The target is acetone carboxylase, or possibly one domain of it: MSFDDEPVQCSRKGCRAPAEWVLVWNNPKIHTPDRRKTWMACGEHRDYLSEFLDIRGFLREVVPFSEFEG

The starting binder is an antibody Fv: VH: EVQLVESGGGLVQPGGSLRLSCAASGFTVSDFYMNWVRQAPGKGLEWVGEIYQFGNDVTTHYAESVKGRFTISRDDSKNSLYLQMNSLKTEDTAVYYCARFPALRGFVGHPSHRIDPWGQGTTVTVSS VL: DIVMTQTPLSLSVTPGQPASISCKSSQSVLSKLGKNYLNWVLQKPGQSPQRLIYEASNRDSGVPDRFSGSGSGTDFTLKISRVEAEDVGVYYCMQYWGSVTFGQGTKLEIK

Structure prediction before any mutation:
Amino acid sequence: MSFDDEPVQCSRKGCRAPAEWVLVWNNPKIHTPDRRKTWMACGEHRDYLSEFLDIRGFLREVVPFSEFEG
Amino acid sequence: EVQLVESGGGLVQPGGSLRLSCAASGFTVSDFYMNWVRQAPGKGLEWVGEIYQFGNDVTTHYAESVKGRFTISRDDSKNSLYLQMNSLKTEDTAVYYCARFPALRGFVGHPSHRIDPWGQGTTVTVSS
Amino acid sequence: DIVMTQTPLSLSVTPGQPASISCKSSQSVLSKLGKNYLNWVLQKPGQSPQRLIYEASNRDSGVPDRFSGSGSGTDFTLKISRVEAEDVGVYYCMQYWGSVTFGQGTKLEIK
């Protein structure tokens, strides 16, 4: 009933839509292989943000927000 | 209409400095990977560096041949990017292109987001 | 960094004959999303580079269907089924997975 009721928002700059997806990523030049960073994506920005991470070789997983155990 | 226009090229002596500009229209530069690519006379294409938005941070990367001497920056209010070139060497002589690549195909809607536009290039000559 | 090696570096082709250009990367450019982050770019004489093929095999709008790209991972090919005079220029493969590198270029000339 505390901050857990606040919606987590999409990570695209300027977007305020609720998260629907979690994008798990890692920068292999600076992170150990087991480091798991996350971005959040709404439905509209899921593919854009996933491609953005994937082009750098950072993308690890795309999972539904409701299924993420982070 | 998507367009990139480079300017600021010229003749400069070794050890000198020069600032190139790239004015973008038809898209927002902060949504994309933006690149500088150069081509020495009679030679192939060589990537110089990139600039992109990563979360709230502006991120740059550079080719080893220019690292520490060249700086890429962006002015979002003018929708423009810049290449500051310091400590110039004769081997920096080239045509310098501003380019948007790769396309981010997850952008919904506008067909202009699916192309990789290049500017016309601006020539830098470094000689005594 | 990923090194891109093109062969041949030069082609001289009789009009109407096929041409084939190979591009090999030192590491796979096949991404987590299953995309080959490799493009083919043509620079015609006196012009800026222009993309022909994206993601290894997808032809850009306005590119004639005599151009085709194929391959995956480390081995890629650009084919022109029937070379025409307007095809002259330098063809580059370009990878953009993790970093950006160009092949050396293949100059296509008409015999």

The site centres on a helical stretch where hydrophobic Y48, F52, L53 and I55 lie among charged E51, D54 and R56. Strands contribute W25, W39 and R60, and loops add R12, G57, F58 and L59. Target residues are unprefixed, while H: and L: mark the binder's heavy and light chains, each numbered sequentially. All structures and binding outcomes here are predicted, not measured.

## Trial 1: L:S31→Y and L:W97→F

L:S31 in CDR-L1 hydrogen-bonds to D54, while L:W97 in CDR-L3 bonds to the D54 backbone and rests against G57. With both mutated, predicted affinity decreases sharply. The variant cannot be placed reliably on the target, so its contacts are unknown. Tyrosine may be too bulky beside D54, though neither mutation is tested alone.

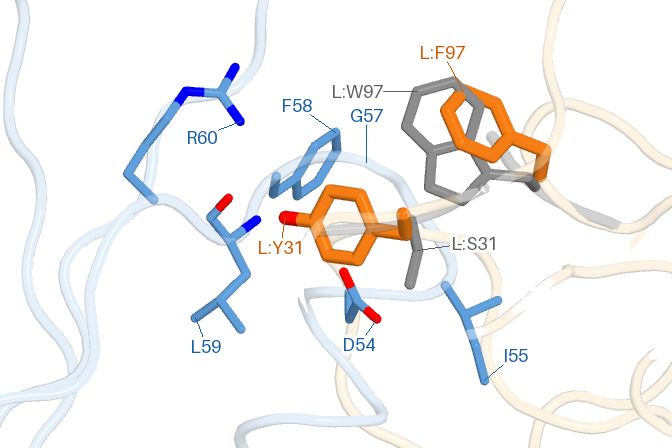
L:S31→Y and L:W97→F are overlaid on the starting pose near D54 and G57, with old side chains gray, new ones orange and target residues blue. Each close-up shows one of several predicted models, with close polar atoms joined by dashes; a bond that most other predictions lack is treated as absent in the text.

## Trial 2: H:G55→M

H:G55 in CDR-H2 only grazes W39. Methionine leaves predicted affinity about the same, and the starting Fv remains the working design. The new side chain does lie against W39, but the cost of ordering a flexible residue may offset that contact.

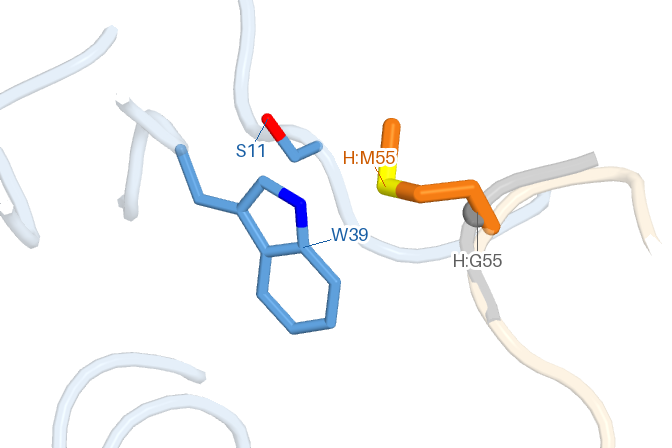
H:G55→M is shown with S11 and W39.

## Trial 3: H:E50→Y and L:Y37→F

H:E50 in CDR-H2 forms a salt bridge with R56. L:Y37 in CDR-L1 hydrogen-bonds to D54 and contacts both D54 and I55. The double mutant is far inferior by the score. H:Y50 packs against R56 and hydrogen-bonds to it, while L:F37 keeps its packing without the bond to D54. Either change in polar pairing could contribute.

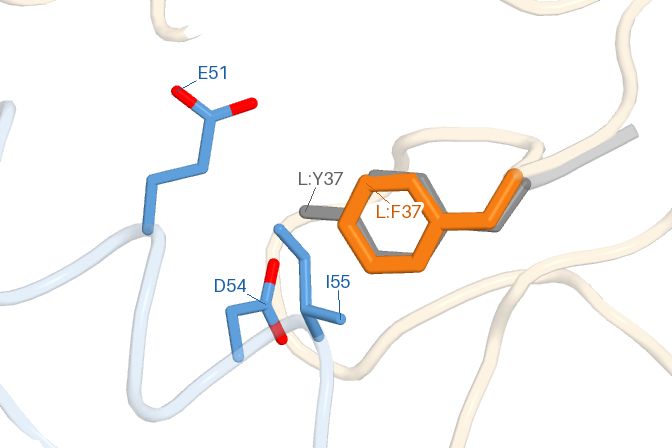
L:Y37→F is shown beside E51, D54 and I55.

## Trial 4: L:Y37→F and L:W97→R

Both original residues hydrogen-bond to D54, with L:W97 engaging its backbone. The predicted effect is neutral, and neither mutation is kept. L:F37 still meets D54 and I55, L:R97 only skims the surface, and L:G98 loses its backbone bond to I55. The L:Y37 hydroxyl thus seems dispensable here, which casts suspicion on H:E50→Y, or its combination, in trial 3.

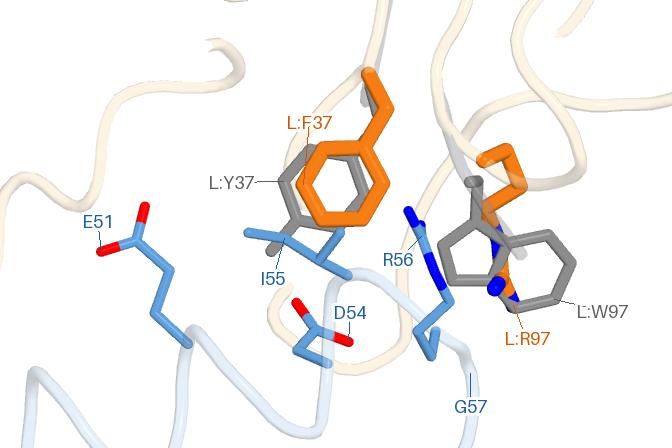
L:Y37→F and L:W97→R appear with D54, I55, R56 and G57.

## Trial 5: L:K32→N

L:K32 in CDR-L1 makes a backbone hydrogen bond to D54 and lies against R60. With asparagine, predicted affinity increases, and this variant becomes the working design. L:N32 keeps the D54 bond and adds one to the L59 backbone, while H:Y52 gains a bond to R56. The short amide probably suits this stretch of backbone better than a positive lysine next to an arginine.

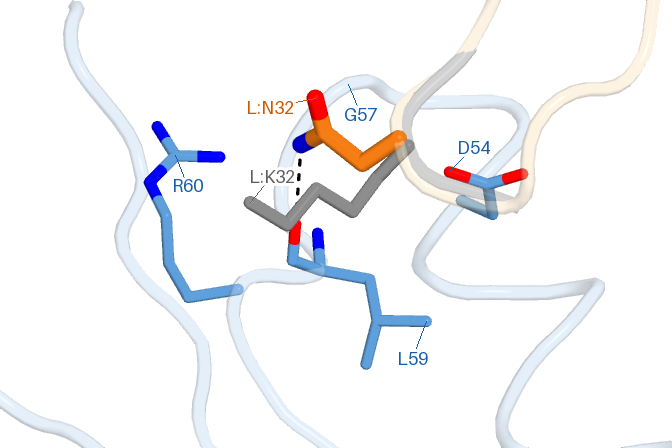
L:K32→N is shown near D54, L59 and R60.

## Trial 6: H:G106→M and L:S99→E

H:G106 in CDR-H3 bonds to E51 through its backbone, and L:S99 in CDR-L3 scarcely reaches R56. The variant is expected to be a weaker binder. H:M106 retains the bond and adds packing with D47 and E51, while L:E99 forms a salt bridge with K29. These gains may not repay the cost of stripping water from charged groups or losing the H:Y52 bond to R56.

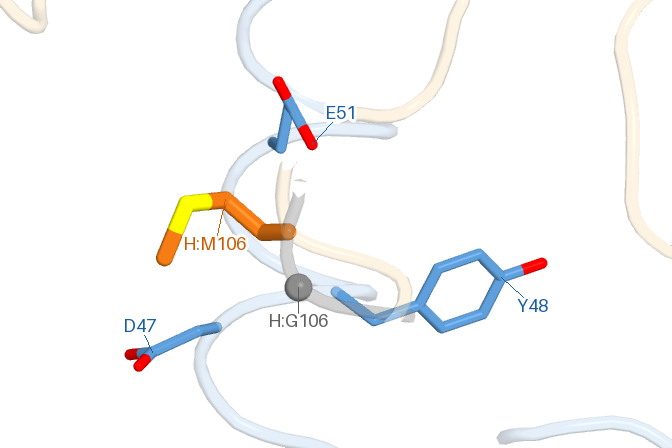
H:G106→M appears alongside D47, Y48 and E51.

## Trial 7: H:G55→N and L:S99→Y

H:G55 and L:S99 have only marginal contact with W39 and R56, respectively. Enlarging both has a strongly negative predicted effect. H:N55 now meets W39 and L:Y99 packs and hydrogen-bonds with K29, but H:Y52 loses both its packing and its bond with R56. Contacts at the edge may come at the expense of a more central one.

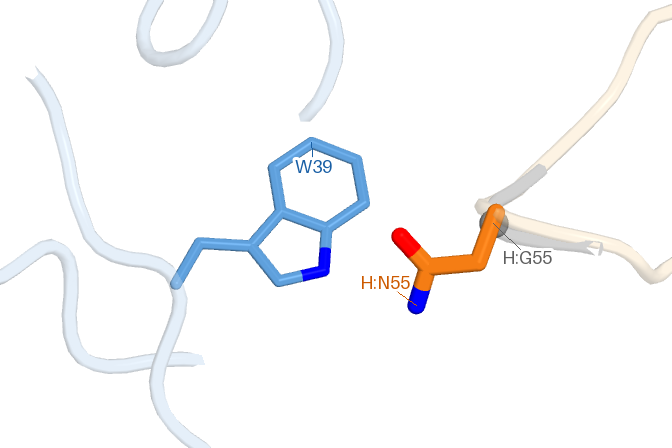
H:G55→N is shown next to W39.

## Trial 8: H:Y33→W and L:N32→K

H:Y33 in CDR-H1 sits against F52, I55 and R56 and bonds to the F52 backbone. L:N32 bonds to D54 and L59. The mutated pair is inferior by the score. Tryptophan keeps the same packing partners without the hydrogen bond, and lysine gives up the L59 bond. Reversing trial 5 probably explains some of the decline, leaving the role of tryptophan uncertain.

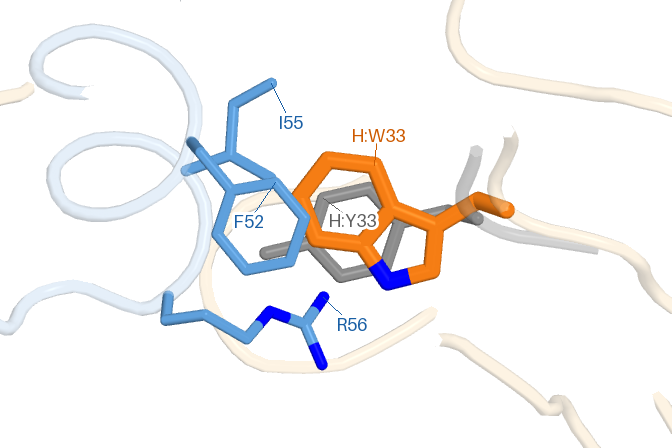
H:Y33→W is shown with F52, I55 and R56.

## Trial 9: H:E50→W

H:E50, the salt-bridge partner of R56, is now mutated alone. Predicted affinity is essentially unchanged, so glutamate stays. H:W50 rests against I55, and H:H61 picks up a hydrogen bond to R56. The salt bridge appears replaceable, so neither its loss nor added bulk readily explains trial 3.

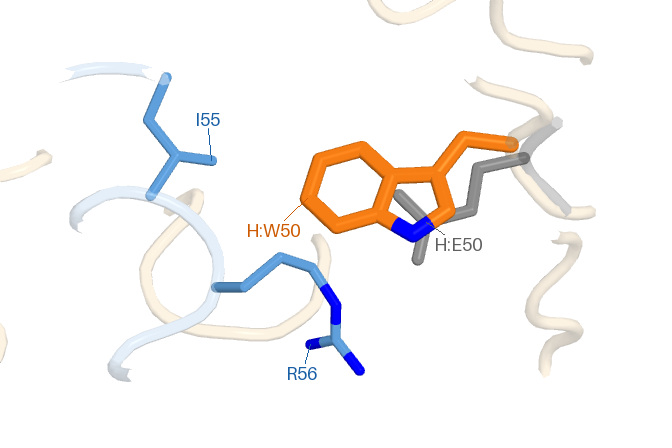
H:E50→W appears beside I55 and R56.

## Trial 10: H:F54→H

H:F54 in CDR-H2 nestles among W25, W39, F52, L53 and F58. The histidine variant is expected to be a much weaker binder. Of those five partners only W39 and F52 remain, and H:Y52 loses its bond to R56. A smaller, more polar ring probably fills this hydrophobic pocket poorly and is costlier to bury.

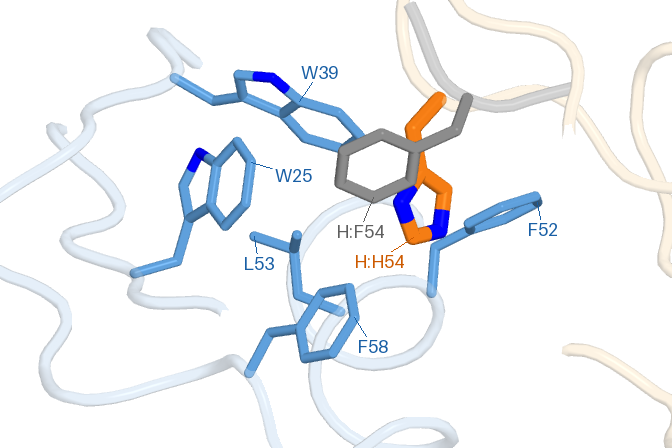
H:F54→H is shown among W25, W39, F52, L53 and F58.

## Trial 11: H:L104→Y and L:N32→K

H:L104 in CDR-H3 contacts Y48, E51 and F52, while L:N32 bonds to D54 and L59. Predicted affinity decreases steeply. H:Y104 trades E51 for I55, and the bonds from L:N32 to L59 and from H:Y52 to R56 disappear. Beyond the likely cost of restoring lysine, a large ring with a hydroxyl may fit this helical face poorly.

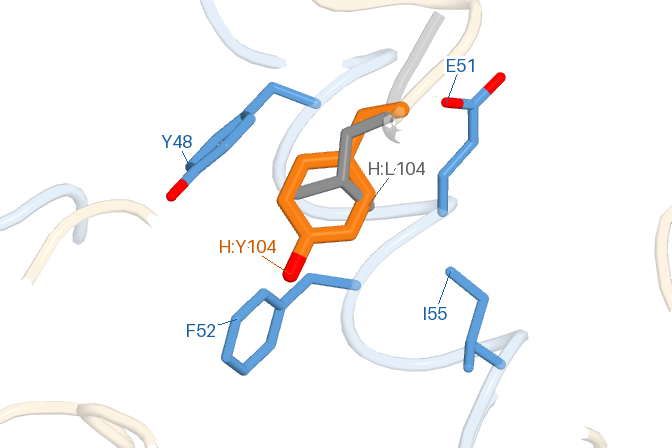
H:L104→Y appears with Y48, E51, F52 and I55.

## Trial 12: H:D31→W and H:L104→F

H:D31 in CDR-H1 has a salt bridge to R12 and a backbone bond to Y48, and H:L104 touches Y48, E51 and F52. The predicted effect of mutating both is negative. H:W31 keeps the backbone bond but merely leans on R12, H:F104 adds I55, and H:Y52 no longer bonds to R56. Lost charge pairing or crowding by either ring could be responsible.

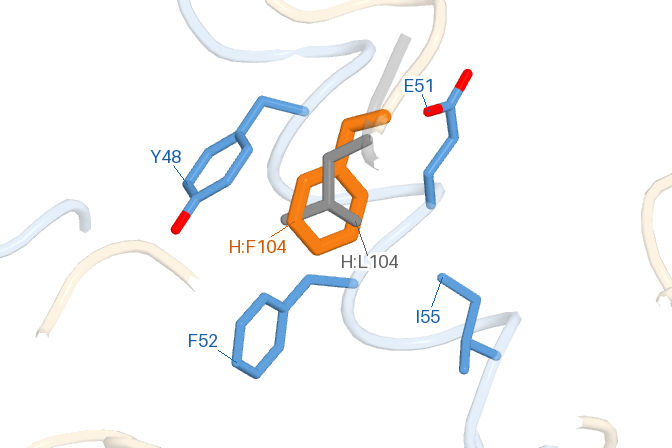
H:L104→F is shown against Y48, E51, F52 and I55.

## Trial 13: H:Y33→F and L:W97→F

H:Y33 bonds to the F52 backbone and contacts F52, I55 and R56. In the working design, L:W97 lies against I55 and G57. The variant is superior by the score, and both mutations carry forward. H:F33 keeps its three packing partners without the bond, while L:F97 retains only G57. The contacts do not explain the gain, although less polar rings may be easier to bury. The result also points toward L:S31→Y as the likelier problem in trial 1.

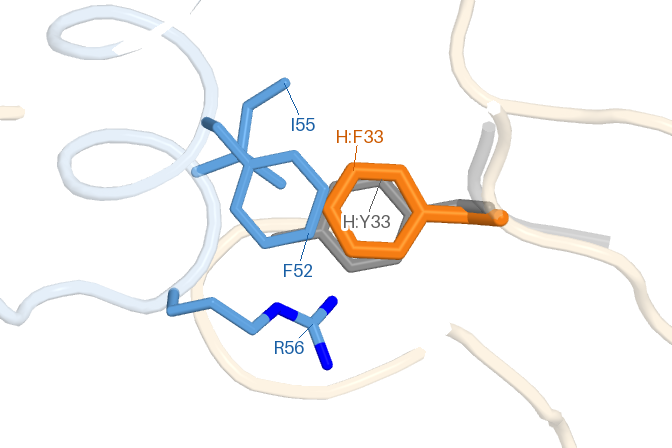
H:Y33→F appears next to F52, I55 and R56.

## Trial 14: H:L104→F and L:S31→D

H:L104 now contacts Y48 and F52, and L:S31 still hydrogen-bonds to D54. Together, the mutations are expected to give a far weaker binder. H:F104 reaches E51 and I55 as well, but L:D31 puts a negative charge beside D54. The binder shifts on the target, and L:N32 loses both its hydrogen bonds. Repulsion is a plausible cause, though phenylalanine may contribute.

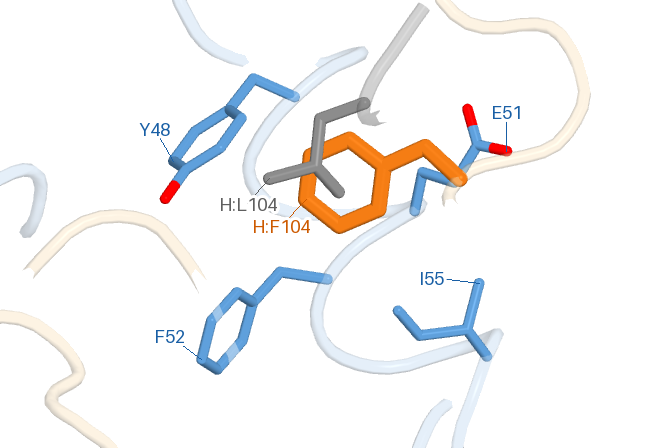
H:L104→F is drawn with Y48, E51, F52 and I55.

## Trial 15: H:P102→A

H:P102 in CDR-H3 rests against I55. The alanine variant is comparable by the score and is not adopted. H:A102 hardly reaches I55, while contacts appear between H:L104 and E51, H:F107 and R12, and L:L33 and S50. The proline contact may be minor, or these adjustments may compensate for it.

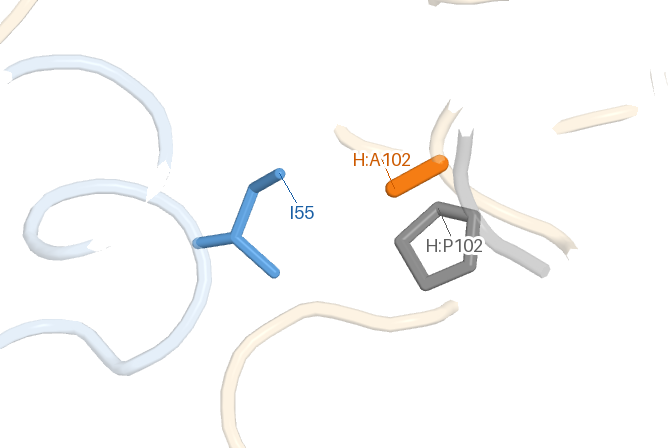
H:P102→A is shown beside I55.

## Trial 16: H:Q53→V and L:S31→G

H:Q53 in CDR-H2 only brushes F52, whereas L:S31 hydrogen-bonds to D54. Predicted affinity increases, and both mutations join the working design. Neither new residue makes much contact, and H:D31 loses its links to R12 and Y48. However, L:L33 gains packing with S50 and E51, and H:L104 with I55. Glycine may let CDR-L1 settle against the helix, but its effect cannot be separated from that of valine.

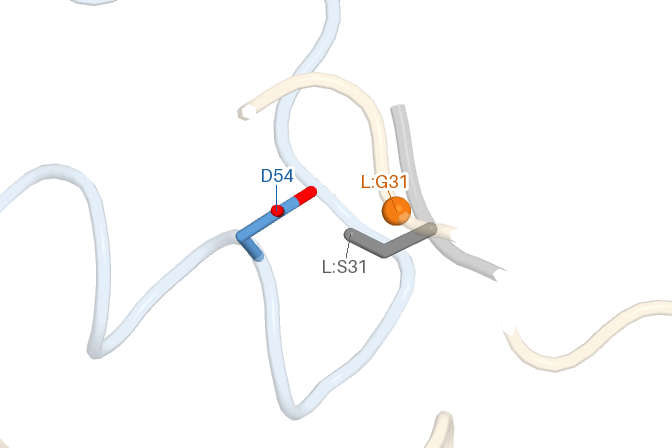
L:S31→G is shown near D54.

## The resulting design

The best design overall carries H:Y33→F, H:Q53→V, L:S31→G, L:K32→N and L:W97→F. It is far superior to the start by the score, and its interface is predicted with confidence.

Its sequence is: VH: EVQLVESGGGLVQPGGSLRLSCAASGFTVSDFFMNWVRQAPGKGLEWVGEIYVFGNDVTTHYAESVKGRFTISRDDSKNSLYLQMNSLKTEDTAVYYCARFPALRGFVGHPSHRIDPWGQGTTVTVSS VL: DIVMTQTPLSLSVTPGQPASISCKSSQSVLGNLGKNYLNWVLQKPGQSPQRLIYEASNRDSGVPDRFSGSGSGTDFTLKISRVEAEDVGVYYCMQYFGSVTFGQGTKLEIK

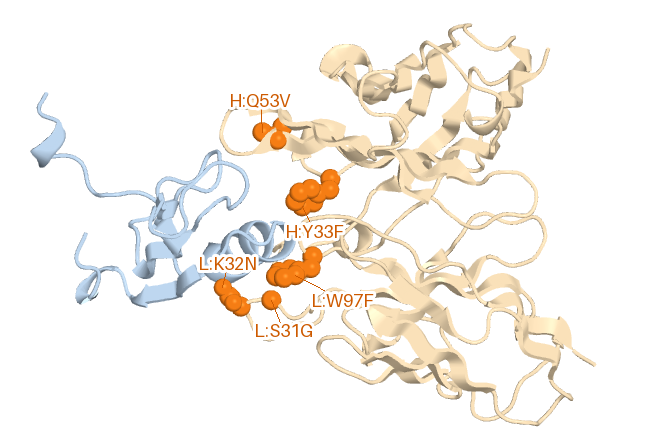
The final complex shows the target in pale blue, the binder in pale orange and the mutated side chains as orange spheres.

The predictions favor a hydrophobic heavy-chain surface: phenylalanine at H:54 in the pocket of W25, W39, F52, L53 and F58, aromatic H:F33 and H:Y52 against F52 and R56, and leucine at H:104 against Y48, F52 and I55. On the light chain they favor a small, uncharged residue at L:31 and asparagine at L:32 to reach the L59 backbone. L:L33 and L:F97 supply further packing, while L:K35 and the backbones of H:R105 and H:G106 engage E51.

The predictions argue against histidine at H:54 and lysine at L:32. Paired mutations suggest, less firmly, avoiding bulk or negative charge at L:31 and aromatic rings at H:104. Added contacts from H:55, H:106 and L:99 bring no predicted gain in the variants tried, so a close fit to the helix and its neighbouring pocket appears to matter more than a wider interface.